A binding site that mixes greasy and charged side chains poses a double problem: a binder must cover the nonpolar surface without stranding a charge away from water or placing it beside another of the same sign. Such a site, spread over helices, strands and loops, was addressed here with a nanobody. The target was a DUF2175 family protein from Ferroplasma sp., possibly just one domain of it. All structures and changes in binding described here were predicted, not measured.

The target sequence was: MEYGCYVCNKIIKTGEKFTFTKEGPVHMDCFVAAERKKVPEGKAEYLRNLSMILDYELTMLVSLLSLKSEDKETSELIRRRINAIEKQAGETTGLIYNL

The starting nanobody was: QVQLQESGGGLVQPGGSLRLSCAASGDIDSIVAQGWYRQSPGKQRELVATILSWEETNHVYSVKGRFTISRENAKNAWYLQMNSLKPEDTGVYYCHAFSYYTGSSWGQGTQVTVSS

Modelled complex:
Amino acid sequence: MEYGCYVCNKIIKTGEKFTFTKEGPVHMDCFVAAERKKVPEGKAEYLRNLSMILDYELTMLVSLLSLKSEDKETSELIRRRINAIEKQAGETTGLIYNL
Amino acid sequence: QVQLQESGGGLVQPGGSLRLSCAASGDIDSIVAQGWYRQSPGKQRELVATILSWEETNHVYSVKGRFTISRENAKNAWYLQMNSLKPEDTGVYYCHAFSYYTGSSWGQGTQVTVSS
Repeated sequence: MEYGCYVCNKIIKTGEKFTFTKEGPVHMDCFVAAERKKVPEGKAEYLRNLSMILDYELTMLVSLLSLKSEDKETSELIRRRINAIEKQAGETTGLIYNL
Repeated sequence: QVQLQESGGGLVQPGGSLRLSCAASGDIDSIVAQGWYRQSPGKQRELVATILSWEETNHVYSVKGRFTISRENAKNAWYLQMNSLKPEDTGVYYCHAFSYYTGSSWGQGTQVTVSS
């Protein structure tokens, strides 16, 4: 089953940066744009900084997901790195969502 | 891989309640979103409720004013309490888990029918 972005209602394609909130799956850029409309003027710089952090985290995540190894030890390390960055991206998403 | 098993569906009168349960096994440490979707006849599958991995372990969240989602991480299980059920809630309910690493995992679905 393919995900629909809850902001733009388009399908989220393989390789695109996306995240989840309580409203469901959402493209990274759609999420940031929607949250910018909600935040007070005094928090605009903080949102920008958090959005840059999320972009780096999701870029790394997409990159790691495409990295393949037949070596068991390397494959297990890649999986652990993916799990770590997933949690970091989730925390950053939560910080943005709750501004 | 994550394996999911739903239970708790059935036939209930309007105004009644049901509690759906989902048990997960396999690669459960990588799950970032867990929740419930439903598919009504002739419609696309839609999100009912979700709990995110960075939320509190026993997070309880009310959705649509009538449904409550909750999680028991010690049992690798999550639940949908459905109250004040209406005929429009009729459909197949799927538990869902997502990991960027493994993608989506779905249960086989449990039928919920709200009818007189």

Residues are numbered sequentially along each chain, not by an antibody scheme. Every edit was made to the binder, in the parent sequence, meaning the best design up to that point.

The first edit, Ser30→Arg, replaced a CDR1 serine that only grazed target Asn83 and Glu86. In this variant, the predicted bond with the target was weaker than in the parent sequence. The arginine lay against target Arg79, and binder Glu55 lost its salt bridge to target Lys22. In this setting, the meeting of two positive charges was a plausible cost.

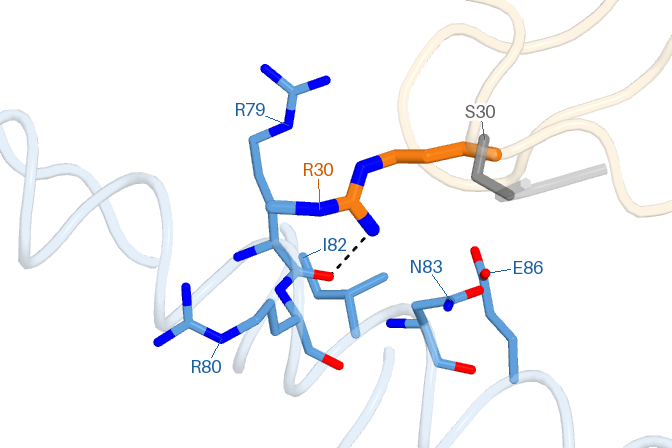
Ser30→Arg near target Arg79, Asn83 and Glu86, with the old side chain gray, the new one orange and target residues blue. Throughout, dashed lines are the polar contacts of just the one model drawn; the text counts only contacts that most of the models share.

Tyr101→Arg changed a CDR3 residue that rested on target Arg79 and Ile82 and hydrogen-bonded through its backbone to target Glu86. Taken alone, this variant was expected to bind less tightly than the parent sequence. The arginine exchanged those contacts for target Leu65, and neighboring binder Tyr100 rearranged its hydrogen bonding. A positive charge may have been unwelcome so near the target's Arg79.

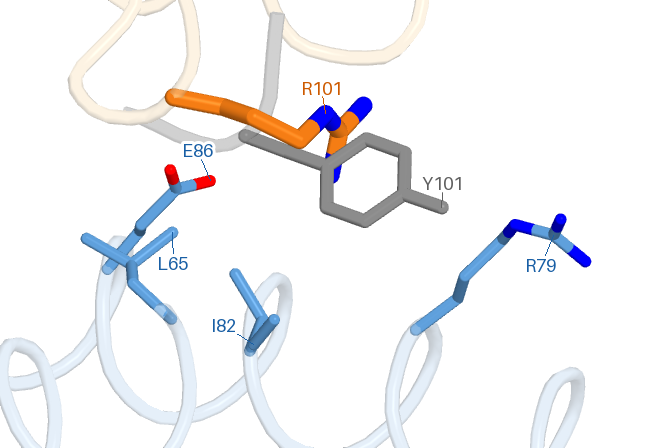
Tyr101→Arg with target Leu65, Arg79, Ile82 and Glu86.

Asp29→Ser altered a CDR1 residue with no lasting hold on the target. Predicted binding after this edit was on par with that of the parent sequence, which was kept. The serine hydrogen-bonded to target Arg79, but an exposed hydrogen bond often gains little, because water offers much the same.

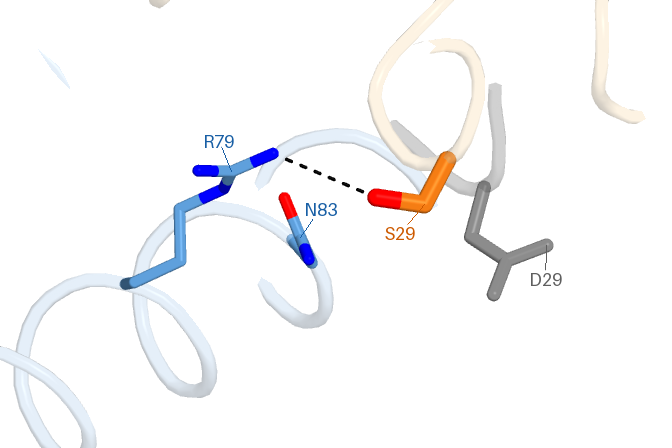
Asp29→Ser beside target Arg79 and Asn83.

His59→Gln removed a CDR2 histidine that hydrogen-bonded to target Lys22. Once it was introduced, the nanobody was modelled as neither a tighter nor a weaker binder. The glutamine found no stable partner, suggesting that the histidine's bond had contributed little.

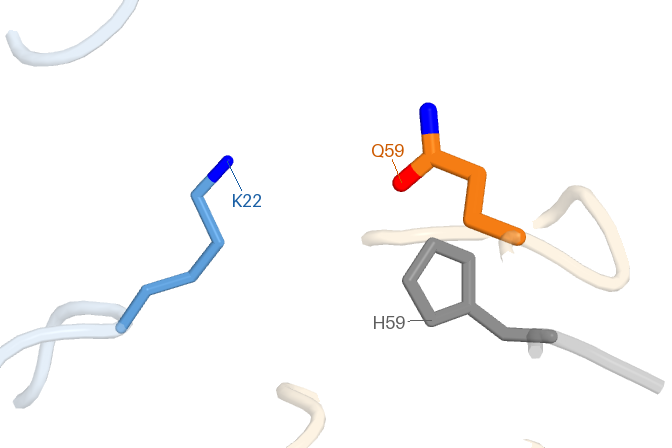
His59→Gln beside target Lys22.

Ser99→Phe put an aromatic ring in CDR3 where serine had brushed target Glu86. In its presence, predicted binding appeared greatly diminished. The ring made no persistent target contact, and although CDR1 gained hydrogen bonds, binder Tyr100 came off target Leu65 and binder Tyr101 off target Arg79. The bulky ring may have disturbed the loop that presented both tyrosines.

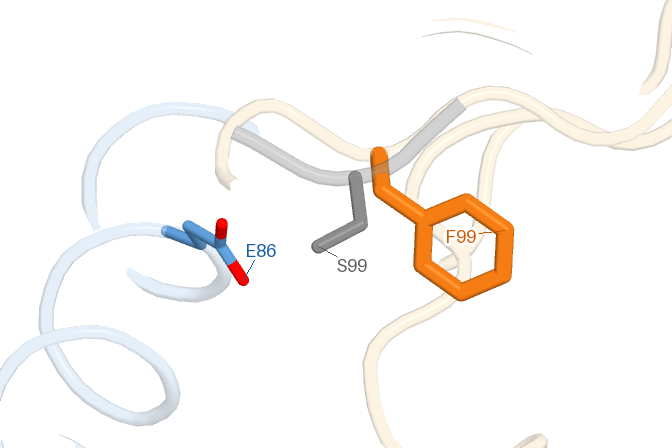
Ser99→Phe near target Glu86.

Thr50→Asp placed a negative charge at a CDR2 position that leaned on target Lys22. In this variant, the predicted association was far weaker than in the parent sequence. No reliable bound arrangement emerged, so there were no contacts to explain the loss. One possibility is that the nearby lysine could not repay the cost of stripping water from a short carboxylate.

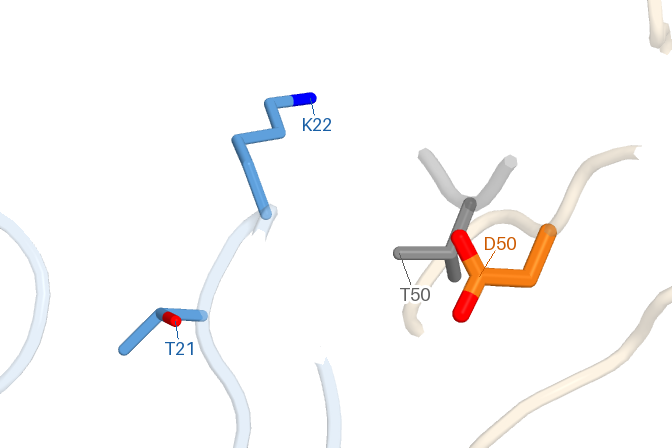
Thr50→Asp with target Thr21 and Lys22.

Trp54→Leu replaced a CDR2 tryptophan that lay on target Gly90 and hydrogen-bonded to its backbone. On its own, this variant was predicted to hold the target less tightly than the parent sequence. Leucine touched target Lys87, Gly90 and Glu91 but could not supply the hydrogen bond. Glycine leaves a flat patch on a helix, which probably suited a broad ring better than a branched chain.

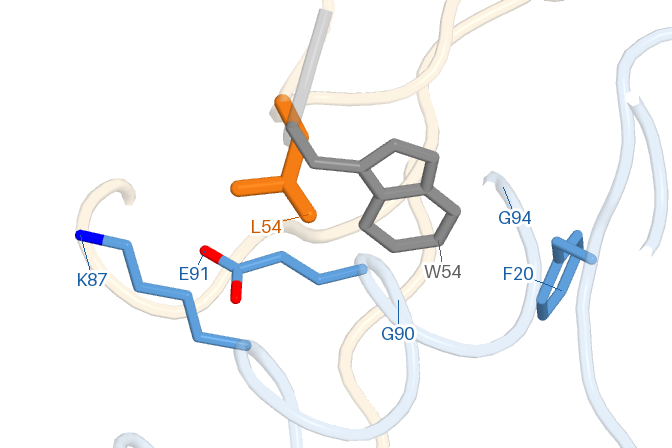
Trp54→Leu with target Phe20, Lys87, Gly90, Glu91 and Gly94.

Thr102→Leu changed a CDR3 residue that made no consistent contact with the target. Computed binding after this edit was better than that of the parent sequence, and the variant became the new parent. The leucine had no steady partner either, while binder Leu52 gained contact with target Lys22 and binder Tyr100 left target Leu65. These contacts did not explain the gain, which may have come indirectly from loop shape.

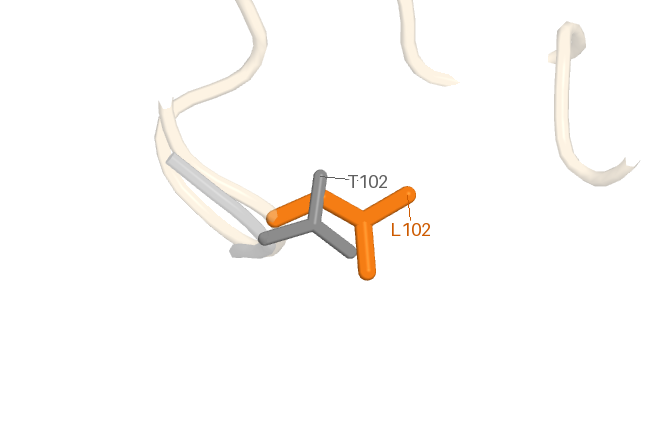
Thr102→Leu, with no target residue close enough to be drawn.

Thr50→Phe/Leu52→Met/Phe98→Tyr/Ser104→Ala changed CDR2 and CDR3 together. Thr50 had touched target Lys22, and Leu52 the target stretch from Phe20 to Lys22. Phe98 had covered target Tyr3, Phe18 and Phe20, while Ser104 hydrogen-bonded to that same tyrosine. With these edits introduced, the nanobody was predicted to bind about as tightly as before, and the parent was retained. Binder Met52 and Tyr98 kept their predecessors' partners, Phe50 reached target Phe20 and Gly24, and Ala104 gave up the hydrogen bond. The changes were either individually tolerated or offset one another.

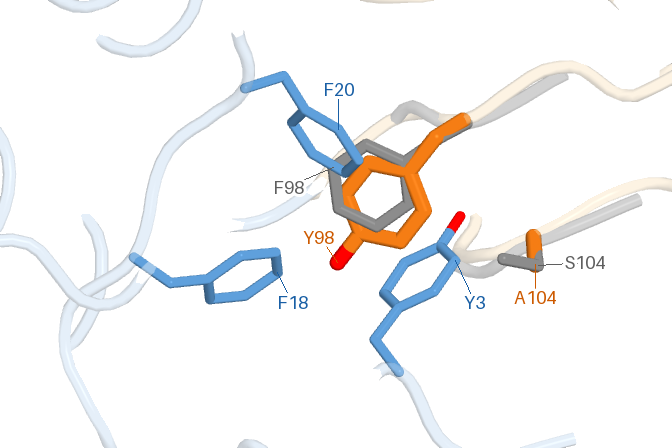
The Phe98→Tyr and Ser104→Ala edits with target Tyr3, Phe18 and Phe20.

Next came Asp29→Glu/Thr50→Asn/Leu52→Ile/Tyr101→Phe. In the parent sequence, the backbone of Asp29 hydrogen-bonded to target Lys87, Thr50 and Leu52 sat along target residues 20 to 22, and Tyr101 met target Arg79 and Ile82. With these edits present, modelled binding appeared diminished. Binder Glu29 lost its contact and Ile52 let go of target Lys22, although Asn50 bonded to the backbone of target Thr21 and Phe101 kept the tyrosine's packing. No single edit could be blamed.

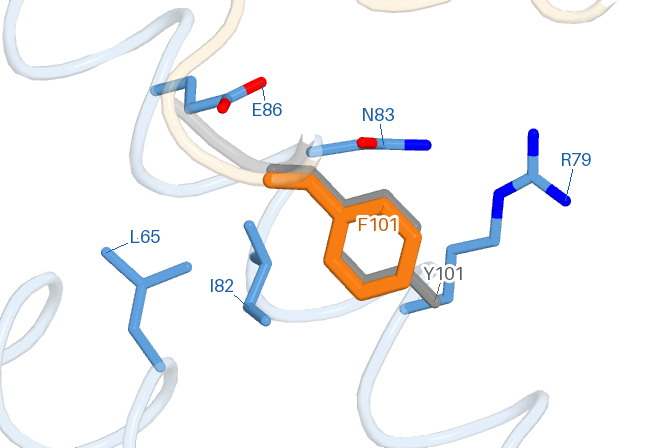
The Tyr101→Phe edit with target Leu65, Arg79, Ile82, Asn83 and Glu86.

Val32→Arg/Ala33→Leu/Glu55→Tyr/Tyr101→Gln spanned all three binding loops. The old residues had met, respectively, target Glu86, Phe20, Lys22 (through a salt bridge), and Arg79 with Ile82. In this variant, the computed bond with the target was much weaker than in the parent sequence. Binder Arg32 paired with target Glu86, and Leu33 and Gln101 kept the old partners. However, binder Tyr55 abandoned the salt bridge and settled on target Gly94, which binder Trp54 no longer touched. Crowding or the lost charge pair could have been responsible, but the edits were not separated.

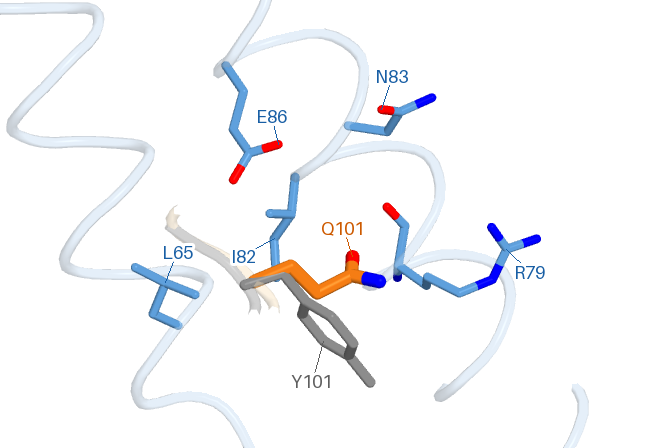
The Tyr101→Gln edit with target Leu65, Arg79, Ile82, Asn83 and Glu86.

Ser30→Arg/Leu52→Pro/Ser99→Gln/Tyr101→Glu replaced two serines at the fringe of target Glu86, the leucine along target residues 20 to 22, and the tyrosine on target Arg79 and Ile82. Taken as a whole, this variant was expected to bind more tightly than the parent sequence, and all four edits were carried forward. Binder Arg30, though still near target Arg79, now formed a salt bridge with target Glu86. Binder Pro52 kept the leucine's contacts, Gln99 had no steady partner, and Glu101 lay on target Leu65. Binder Trp54 also gained a hydrogen bond to the backbone of target Phe20, perhaps because proline reshaped CDR2. Credit belonged to the set, and since Ser30→Arg had been unfavorable alone, its effect probably depended on its surroundings.

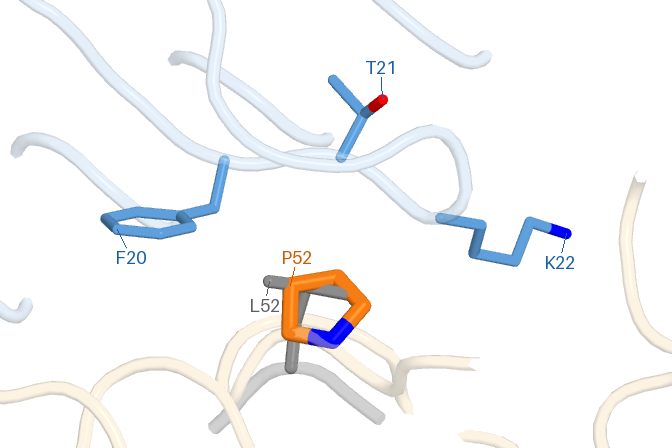
The Leu52→Pro edit with target Phe20, Thr21 and Lys22.

Phe98→Met exchanged a CDR3 ring, now resting on target Phe18 and Phe20, for a flexible nonpolar chain. Predicted binding after this edit exceeded that of the parent sequence, and it too was kept. The methionine lay against target Tyr3 and Phe20, the backbone of binder Gln99 bonded to target Tyr3, and binder Tyr100 gained a hydrogen bond to target Thr19. Binder Arg30 also drew away from target Arg79. A pliable side chain may have let the loop settle more closely among the target's rings.

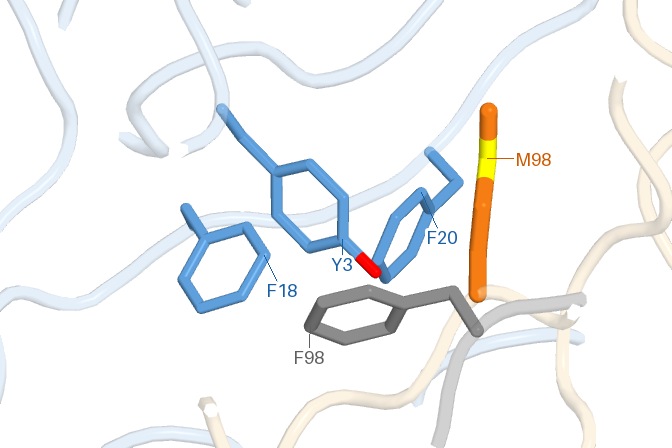
Phe98→Met with target Tyr3, Phe18 and Phe20.

Trp54→Val shrank a residue that by now bonded to the backbone of target Phe20 and covered target Thr21, Gly90, Thr93, Gly94 and Tyr97. Once it was introduced, the nanobody became a far weaker binder in the prediction. Valine reached only target Gly90 and Glu91, the binder shifted on the target, and the salt bridge from binder Glu55 to target Lys22 broke. As with leucine, a smaller aliphatic group apparently could not replace the indole's breadth and hydrogen bond.

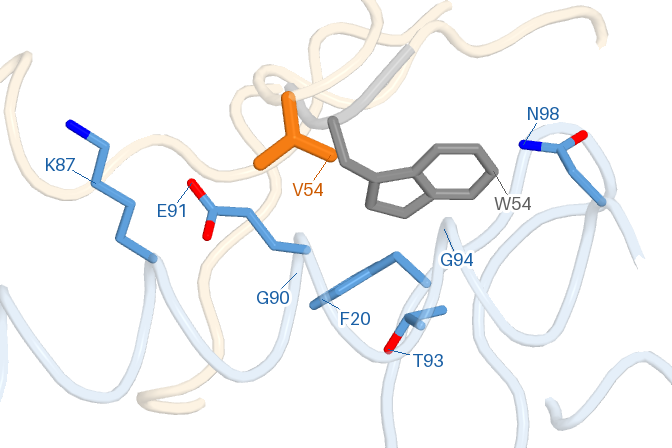
Trp54→Val with target Phe20, Gly90, Glu91, Thr93 and Gly94.

Ser104→Arg altered a CDR3 serine that no longer held a steady target contact. In its presence, predicted binding appeared unaffected, and the parent stayed. The arginine also made no lasting contact and presumably remained in solvent.

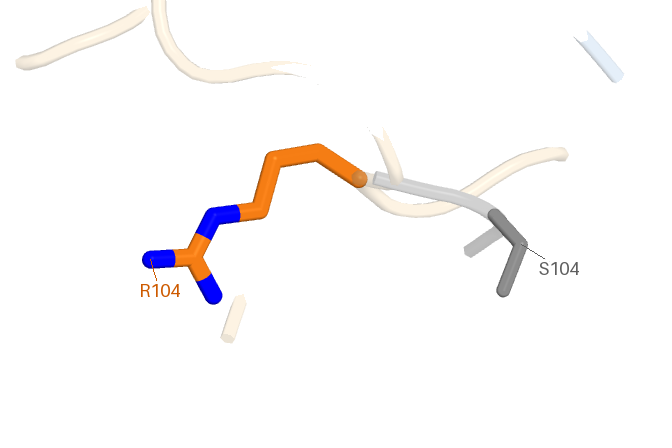
Ser104→Arg, with the old binder laid onto the new pose and no target residue close enough to be drawn.

Glu101→Ser shortened and neutralized the side chain that lay on target Leu65. In this variant, the modelled interaction was weaker than in the parent sequence. Serine scarcely reached the leucine, and binder Leu102 moved from target Lys13 to Thr14. Lost reach, lost charge or both could have mattered.

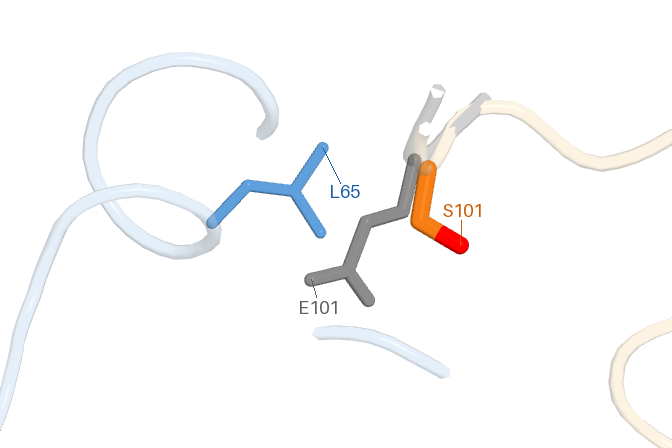
Glu101→Ser beside target Leu65.

Tyr100→Asn removed a CDR3 ring surrounded by target Phe18, Thr19, Phe20, Leu58, Leu61, Glu86 and Ala89, with a hydrogen bond to that threonine. Taken alone, this variant was predicted to bind far less tightly than the parent sequence. Asparagine only skimmed target Asn83 and Glu86, and the salt bridges from binder Arg30 and Glu55 both disappeared. The tyrosine had probably anchored the interface by filling a largely nonpolar pocket.

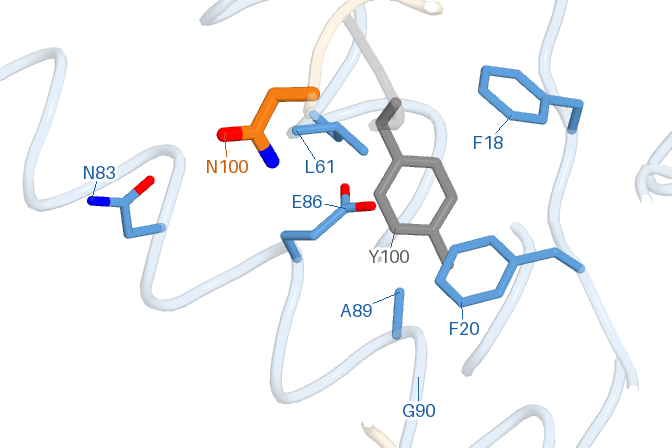
Tyr100→Asn with target Phe18, Phe20, Leu61, Asn83, Glu86 and Ala89.

Glu101→Thr put a small branched residue in place of the glutamate on target Leu65. Computed binding after this edit was worse than that of the parent sequence. Threonine still touched the leucine, so that contact did not explain the loss. Together with the serine and arginine results, this suggested a preference for negative charge, perhaps through longer-range attraction to target Arg79, though no salt bridge was seen.

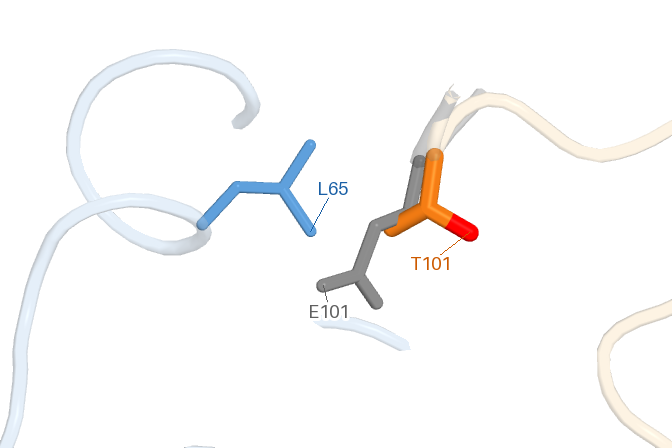
Glu101→Thr beside target Leu65.

The best design overall carried Ser30→Arg/Leu52→Pro/Phe98→Met/Ser99→Gln/Tyr101→Glu/Thr102→Leu. It was predicted to bind far better than the starting nanobody, with a confidently modelled interface.

Its sequence was: QVQLQESGGGLVQPGGSLRLSCAASGDIDRIVAQGWYRQSPGKQRELVATIPSWEETNHVYSVKGRFTISRENAKNAWYLQMNSLKPEDTGVYYCHAMQYELGSSWGQGTQVTVSS

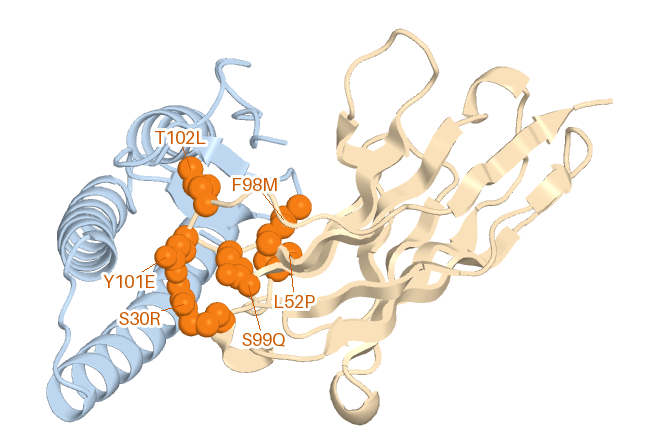
The whole final complex, with the target pale blue, the binder pale orange and side chains that differ from the start shown as orange spheres.

For this target, the predictions favored two large aromatic anchors that could also hydrogen-bond: binder Tyr100 in the pocket lined by target Phe18, Phe20, Leu58 and Leu61, and binder Trp54 across the helix face at target Gly90 and Gly94. They preferred flexible methionine at binder position 98, against target Tyr3 and Phe20, and glutamate over serine or threonine at 101. Salt bridges from binder Glu55 to target Lys22 and from binder Arg30 to target Glu86 flanked the anchors, although Arg30, like Pro52 and Gln99, was favored only as part of a set. Leucine was preferred to threonine at binder position 102, for unclear reasons, while positions 29, 59 and 104 tolerated the single edits tried. The predictions argued against shrinking either anchor, against aspartate at 50 or phenylalanine at 99, and against bringing positive charge near target Arg79 without an acidic partner.